Side-chain substitutions in a minibinder against a sensory transduction protein kinase

The target, a sensory transduction protein kinase from Enterobacteriaceae, or possibly one domain of it: MSSATLVNDLLEQLENSPLPPRLLHLIIPAEAILDHAESVQKLRLAGCRIVLSQVGRDLQIFNSLKANMADYLLLDGELCANVQGNLMDEMLITIIQGHAQRLGMKTIAGPVVLPLVMDTLSGIGVDLIYGDVIADAQPLDLLVNSSYFAIN

The starting minibinder, 84 residues long: MKKVIKLTEEQKERRKKYIEATQKIAEKLGLKYEVAVFAELKDIDFDPDDIDDDIDEIVGETENGKVVYPMVLVSNLSKEDLDN

Folding the sequences together gives this model.
């Protein structure tokens, strides 16, 4: 089919699936969303949740983000891992958190192992966290490439 | 020391159904997916009476009470996946 893009095929599969689209979280690099805004908004309008990644790698991309582009912003794992004892990383996460909030996005931080790191991220105002501090096993640190199933 | 999440039989069956549905989509489209658990920092001291029976989120139980963890299905999309 001439419209056999991955996005259109996914939308068709979701329409015929018992999977509620809102459970599907699609992680997209921030630079990709700027060039593909229409395709991403189709997914979002269908109910999928859009998670921006790699925002901290290019401040110009970060400054180009607009409201209603995504639902979540995934903080770089290296920033989260170093937040305790690196004032520059703490300041950067604080700035990113504030901007995400203004754009209507919730922030996700991880992986977090230490409760003290969790406390620091909570104090900054980060909305969501993942990692061993919350649940065992296969957190998002593999950028969701793991096939983890908690049942059985 | 991690909290143990215990699912009811209904939650286990719903989770299985959604994972199987996701697997079918992923296989047809050549995508990879994972189950992820995000914990809301504002809701760490959650009230069990606030649990919505109609939510699609997965609810677990620890020895000390019910815990609500949004368990979601996550897939990475590349630039090429978004091309027209």
């Amino acid at each position: 089919m001439s419209s056999a893009t991955l996005v259109n095929d996914l939308l068709e599969q979701l329409e015929n699936s018992p999977l509620p689209p809102r459970l599907l979280h699609l992680i997209i690099p921030a630079e990709a969303i700027l060039d593909h805004a229409e395709s991403v908004q189709k997914l979002r309008l269908a109910g999928c949740r859009i998670v921006l990644s790699q925002v901290g790698r290019d401040l110009q991309i970060f400054n180009s983000l607009k409201a209603n582009m995504a639902d979540y912003l995934l903080l770089d794992g290296e920033l989260c891992a170093n937040v305790q004892g690196n004032l520059m990383d703490e300041m950067l996460i604080t700035i990113i958190q504030g901007h995400a909030q203004r754009l209507g996005m919730k922030t996700i931080a991880g992986p977090v192992v230490l409760p003290l790191v969790m406390d620091t991220l909570s104090g900054i105002g980060v909305d969501l966290i993942y990692g061993d501090v919350i649940a065992d096993a296969q957190p998002l640190d593999l950028l969701v490439n793991s096939s983890y199933f908690a049942i059985n | 020391m991690k909290k143990v999440i215990k699912l009811t039989e209904e939650q286990k069956e719903r989770r299985k159904k959604y994972i199987e549905a996701t697997q079918k989509i992923a296989e047809k489209l050549g995508l990879k997916y994972e189950v992820a658990v995000f914990a809301e920092l504002k809701d760490i001291d959650f009230d069990p009476d606030d649990i919505d029976d109609d939510i699609d989120e997965i609810v677990g139980e620890t020895e000390n009470g019910k815990v609500v963890y949004p368990m979601v299905l996550v897939s990475n999309l590349s630039k090429e996946d978004l091309d027209n």

The site centred on target strand residues L24 to I28, which paired with the binder's second strand. The binder's first helix lay along target L6 to L23, its residues 38 to 41 met the region around target L128 and I129, and its last helix reached target H36. Every structure and binding outcome described here was computed, not measured. Each variant was compared with the parent sequence, the best design up to that point.

In this binder, L31R/E40M was predicted to reduce binding. Binder residue 31 still touched target L6, and residue 40 still touched target L128, so the contacts did not explain the loss. Placing a charge beside a leucine or removing one near target K106 could have contributed.

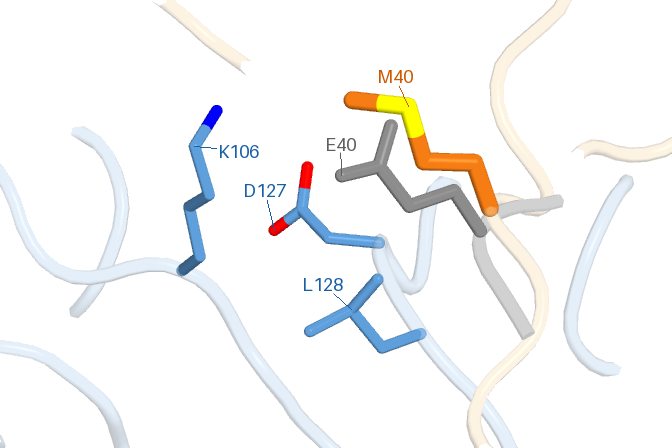
E40M near target K106, D127 and L128, with the old side chain gray, the new one orange and target residues blue. Only one of the repeated predictions is pictured each time, with dashes for its possible hydrogen bonds; a bond that most other predictions lack is treated as absent in the text.

Carrying L77Y/L82I, the binder was predicted to be weaker than the parent sequence. L77 had rested against target L26 and I28 and formed a backbone hydrogen bond with I27, whereas tyrosine met only P29. Binder residue 82 exchanged target I28, H36 and V40 for S53, and the binder changed position. The ring may have been too bulky, although either substitution could have been responsible.

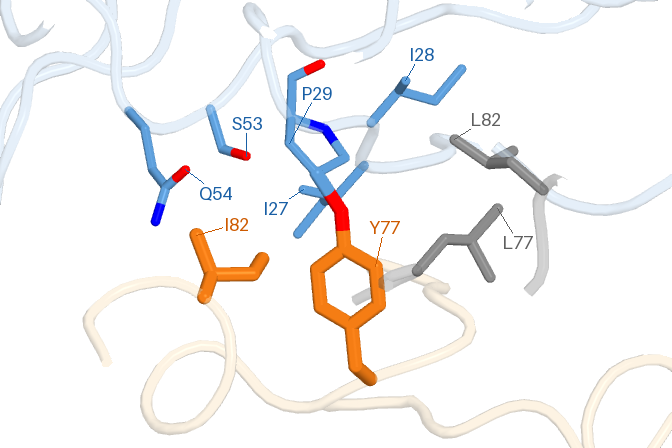
L77Y/L82I near target I27, I28, P29 and S53, with the parent superimposed on the variant.

For L29K/D81N, predicted binding deteriorated sharply. Binder L29 had covered target L6, D9, L10 and Q13. Lysine formed a salt bridge with D9 but lost L10 and Q13, while binder residue 81 left target L6. An exposed ion pair probably repaid little of the lost hydrophobic contact, though the two substitutions were not tested separately.

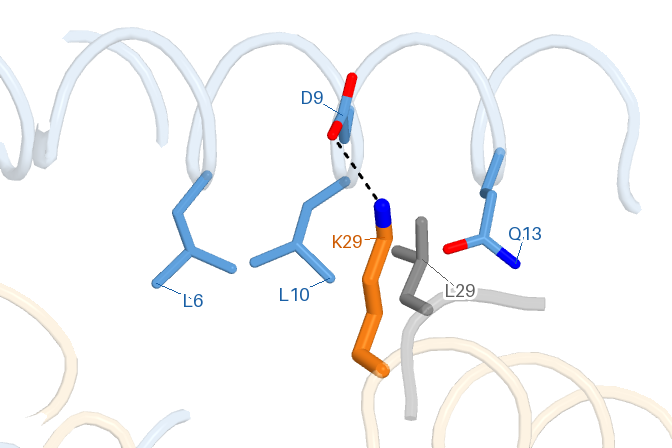
L29K beside target L6, D9, L10 and Q13.

With Y18S, the predicted outcome was essentially no change in affinity. The tyrosine had lain against target L19, P20 and L23, which serine only grazed, and the binder settled differently. The ring was apparently dispensable despite its contacts.

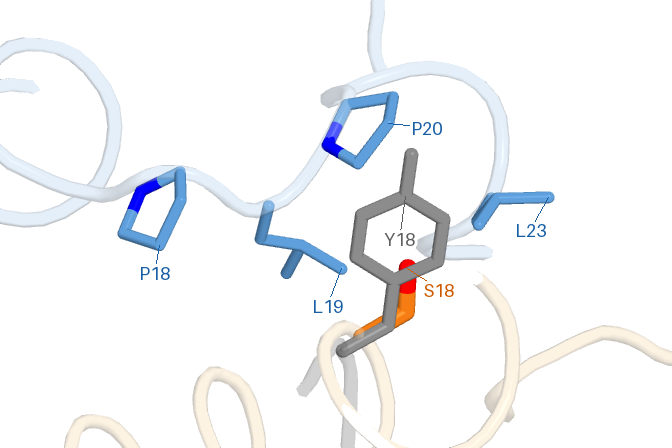
Y18S beside target P18, L19, P20 and L23.

The E34V/V74T form was expected to grip the target less tightly. Binder residue 34, previously without a steady partner, brushed target Y148 and I151, while residue 74 moved from target I27 to H25. Threonine resembles valine in shape but carries a hydroxyl, and losing the I27 contact was one possible cause.

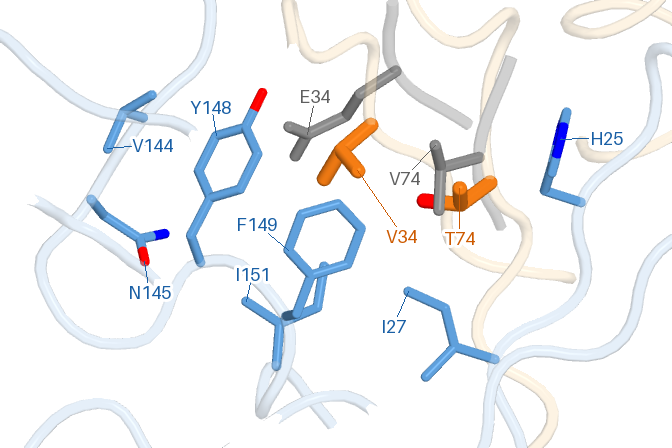
E34V/V74T with target H25, I27, Y148 and I151.

A39D/L82M reduced the modelled binding. Binder residue 39 kept its backbone hydrogen bond to target I129 and its contact with I134, now with a charge beside that hydrophobic residue. Methionine at 82 kept target H36 and gained S3 and A32, but lost I28 and V40. Binder L29, L31 and D81 also let go of target L6, leaving several possible explanations.

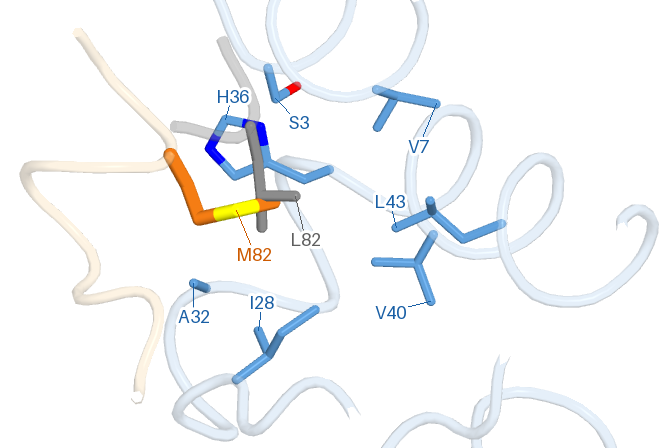
L82M among target S3, I28, A32, H36 and V40.

With K28T, the binder was predicted to be no different from the parent sequence. Both side chains touched target Q13, suggesting that neither lysine's length nor its charge was needed.

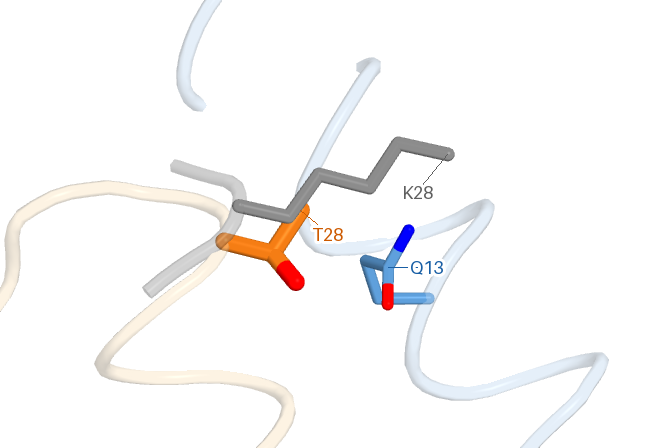
K28T beside target Q13.

For A36G/S75L, predicted binding stayed about the same. Binder residue 36 had no steady partner in either form. Leucine at 75 kept the backbone hydrogen bonds to target H25 and I27 and added hydrophobic contacts with L24 and L26. However, the binder moved and loosened its hold on target L6 and I28, which may have offset any gain.

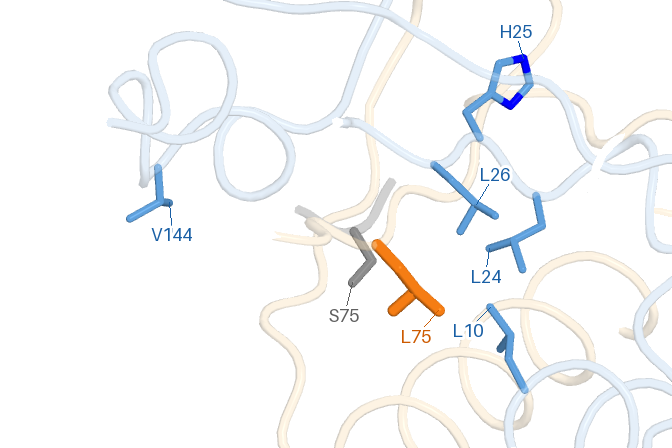
S75L beside target L24, H25 and L26.

F38Y gave no appreciable change in predicted affinity. Either ring lay against target I108, L128 and Y130, so this patch seemed to accept the added hydroxyl without rewarding it.

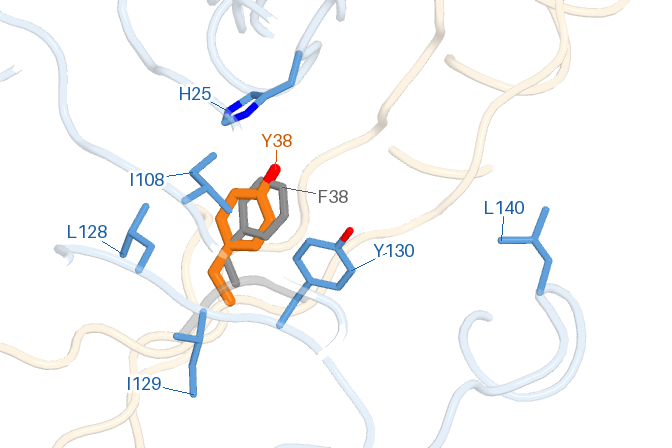
F38Y among target I108, L128 and Y130.

The K16T form was expected to hold the target about as tightly. Neither side chain made a steady contact. A salt bridge appeared between binder E40 and target K106 while binder L82 lost target I28 and V40, with no evident net effect.

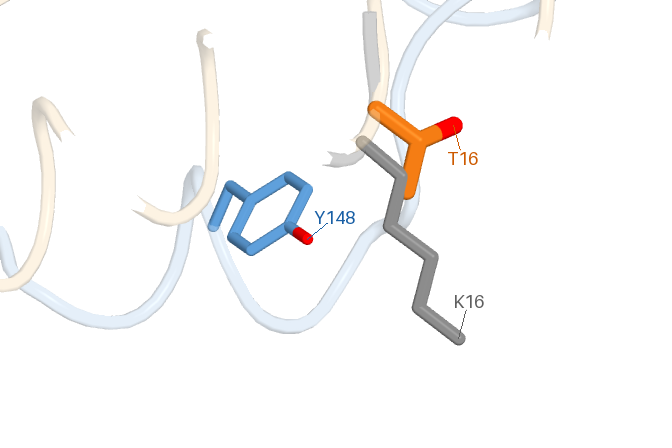
K16T near target Y148.

In this binder, E34L/L77F lowered predicted binding. Leucine at 34 reached target F149, but phenylalanine at 77 lost target L26, I28 and the backbone hydrogen bond to I27, retaining only contact with I27. The binder was displaced, and its L73 lost a backbone bond to target L23. As with tyrosine, a ring at 77 may have disturbed strand pairing, though it again came with another substitution.

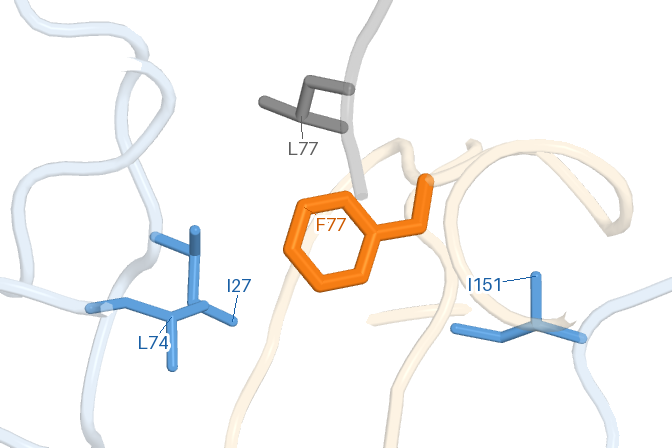
L77F near target I27, with the parent superimposed on the variant.

Carrying S75I/N76K, the binder was predicted to be stronger than the parent sequence. Isoleucine at 75 added contacts with target L24 and L26 while preserving the backbone bonds to H25 and I27. Lysine at 76 had less contact with target I27 than asparagine had. A beta-branched hydrophobic residue suits a strand facing leucines, but S75L had reached the same partners without a gain, and neither new substitution was tested alone. This variant became the parent sequence.

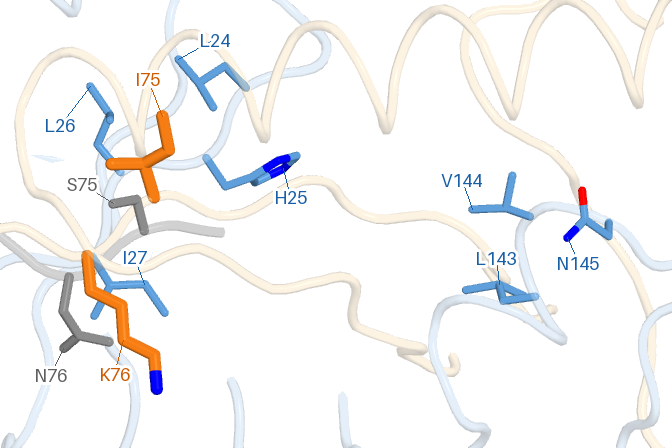
S75I/N76K along target L24, H25, L26 and I27.

For Y33W, predicted binding improved. Tyrosine had no steady partner, whereas tryptophan reached target L140. The larger ring probably covered hydrophobic surface that the smaller one left exposed. Y33W was carried forward with S75I/N76K.

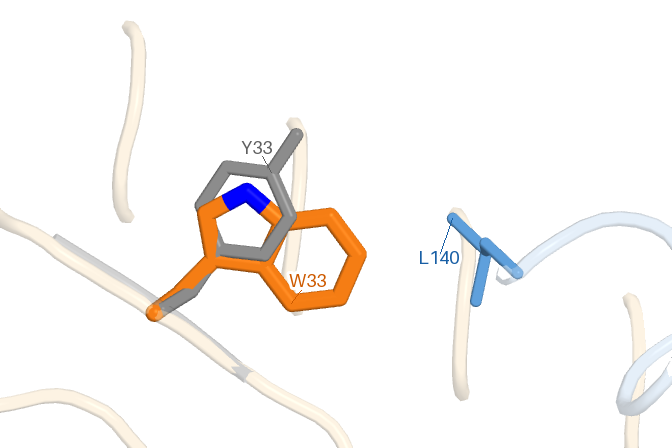
Y33W beside target L140.

With V74Q/L77I, the predicted affinity was essentially unchanged. Glutamine at 74 maintained contact with target I27, so polarity alone was unlikely to explain the earlier V74T result. Isoleucine at 77 kept the backbone bond to target I27 and touched L26 and I28, consistent with room for an aliphatic side chain. Binder L31 lost target L6 without an apparent penalty.

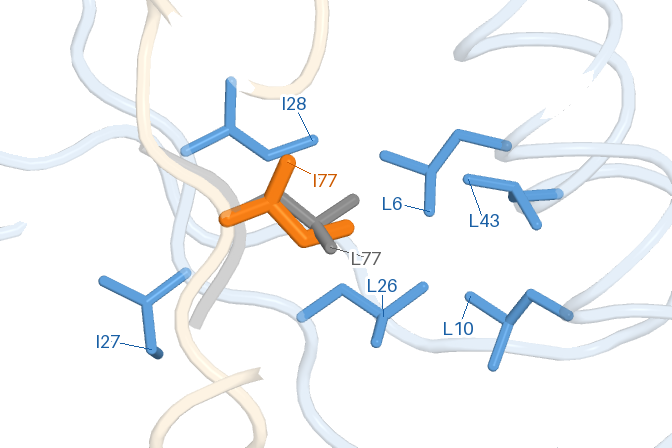
L77I among target L26, I27 and I28.

The D45V/V72T form was modelled to grip about as tightly as the parent. Binder residue 45 remained without a steady partner, and threonine at 72 met target H25 as valine had. A hydroxyl was plausibly acceptable beside the polar histidine.

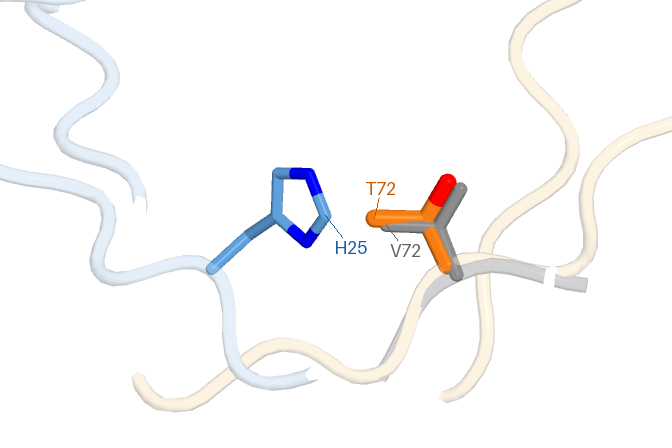
V72T beside target H25.

W33Y/I44P was predicted to weaken binding. Restoring tyrosine removed the contact with target L140, in keeping with the Y33W result. Proline at 44 also gave up light contacts with target M118 and I134 and could have distorted the binder's second helix, so the loss could not be assigned to position 33 alone.

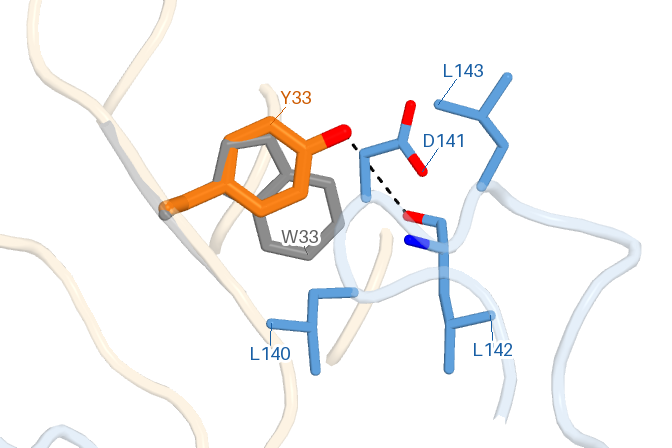
W33Y near target L140 and L143.

Carrying L31N, the binder was predicted to be far weaker than the parent sequence. Asparagine lost the contact with target L6, and nearby binder L29 lost target D9 and Q13. Since the L6 contact had disappeared harmlessly with V74Q/L77I, leucine probably also helped seat the end of the first helix, a job that a small polar residue would do poorly.

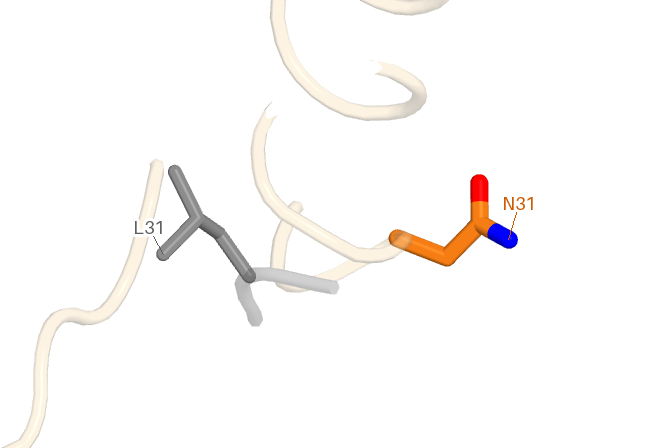
L31N, with the parent superimposed on the variant and no target residue near enough to draw.

For I58N, the prediction was no appreciable change in affinity. Neither side chain had a steady target contact, which probably explained the tolerance.

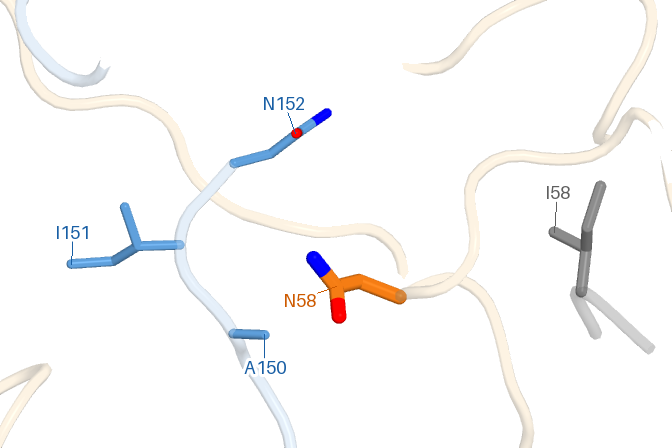
I58N near target A150, I151 and N152, with the parent superimposed on the variant.

The best design overall carried Y33W/S75I/N76K. It had a confidently modelled interface and was predicted to bind better than the starting design.

Its sequence was: MKKVIKLTEEQKERRKKYIEATQKIAEKLGLKWEVAVFAELKDIDFDPDDIDDDIDEIVGETENGKVVYPMVLVIKLSKEDLDN

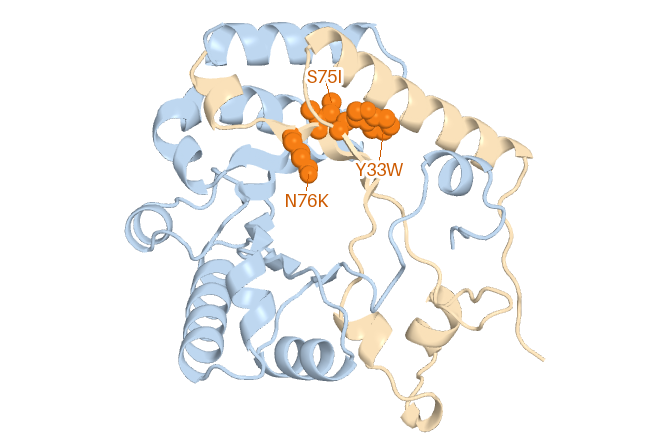
The final complex, with the target pale blue, the binder pale orange and the substituted side chains as orange spheres.

The predictions favored a binder strand hydrogen-bonded to target H25 and I27, with aliphatic side chains alongside: isoleucine at 75 against target L24 and L26, introduced together with K76, and leucine or isoleucine at 77 against target I28. They also favored tryptophan at binder 33 over target L140 and leucines at 29 and 31 beside the target's first helix. Either phenylalanine or tyrosine served at 38, near target I108 and Y130. Binder L41 lay among target M118, L121, V126 and I129 but was never varied, while positions 16, 18, 28, 45, 58 and 72 tolerated the substitutions tried.

The clearest thing to avoid, by these predictions, was asparagine at binder 31. Charges at 29, 31 or 39, aromatic rings at 77, proline at 44, and the replacements tried for E34 and L82 also accompanied weaker predicted binding, but only in pairs, so their individual costs remained uncertain.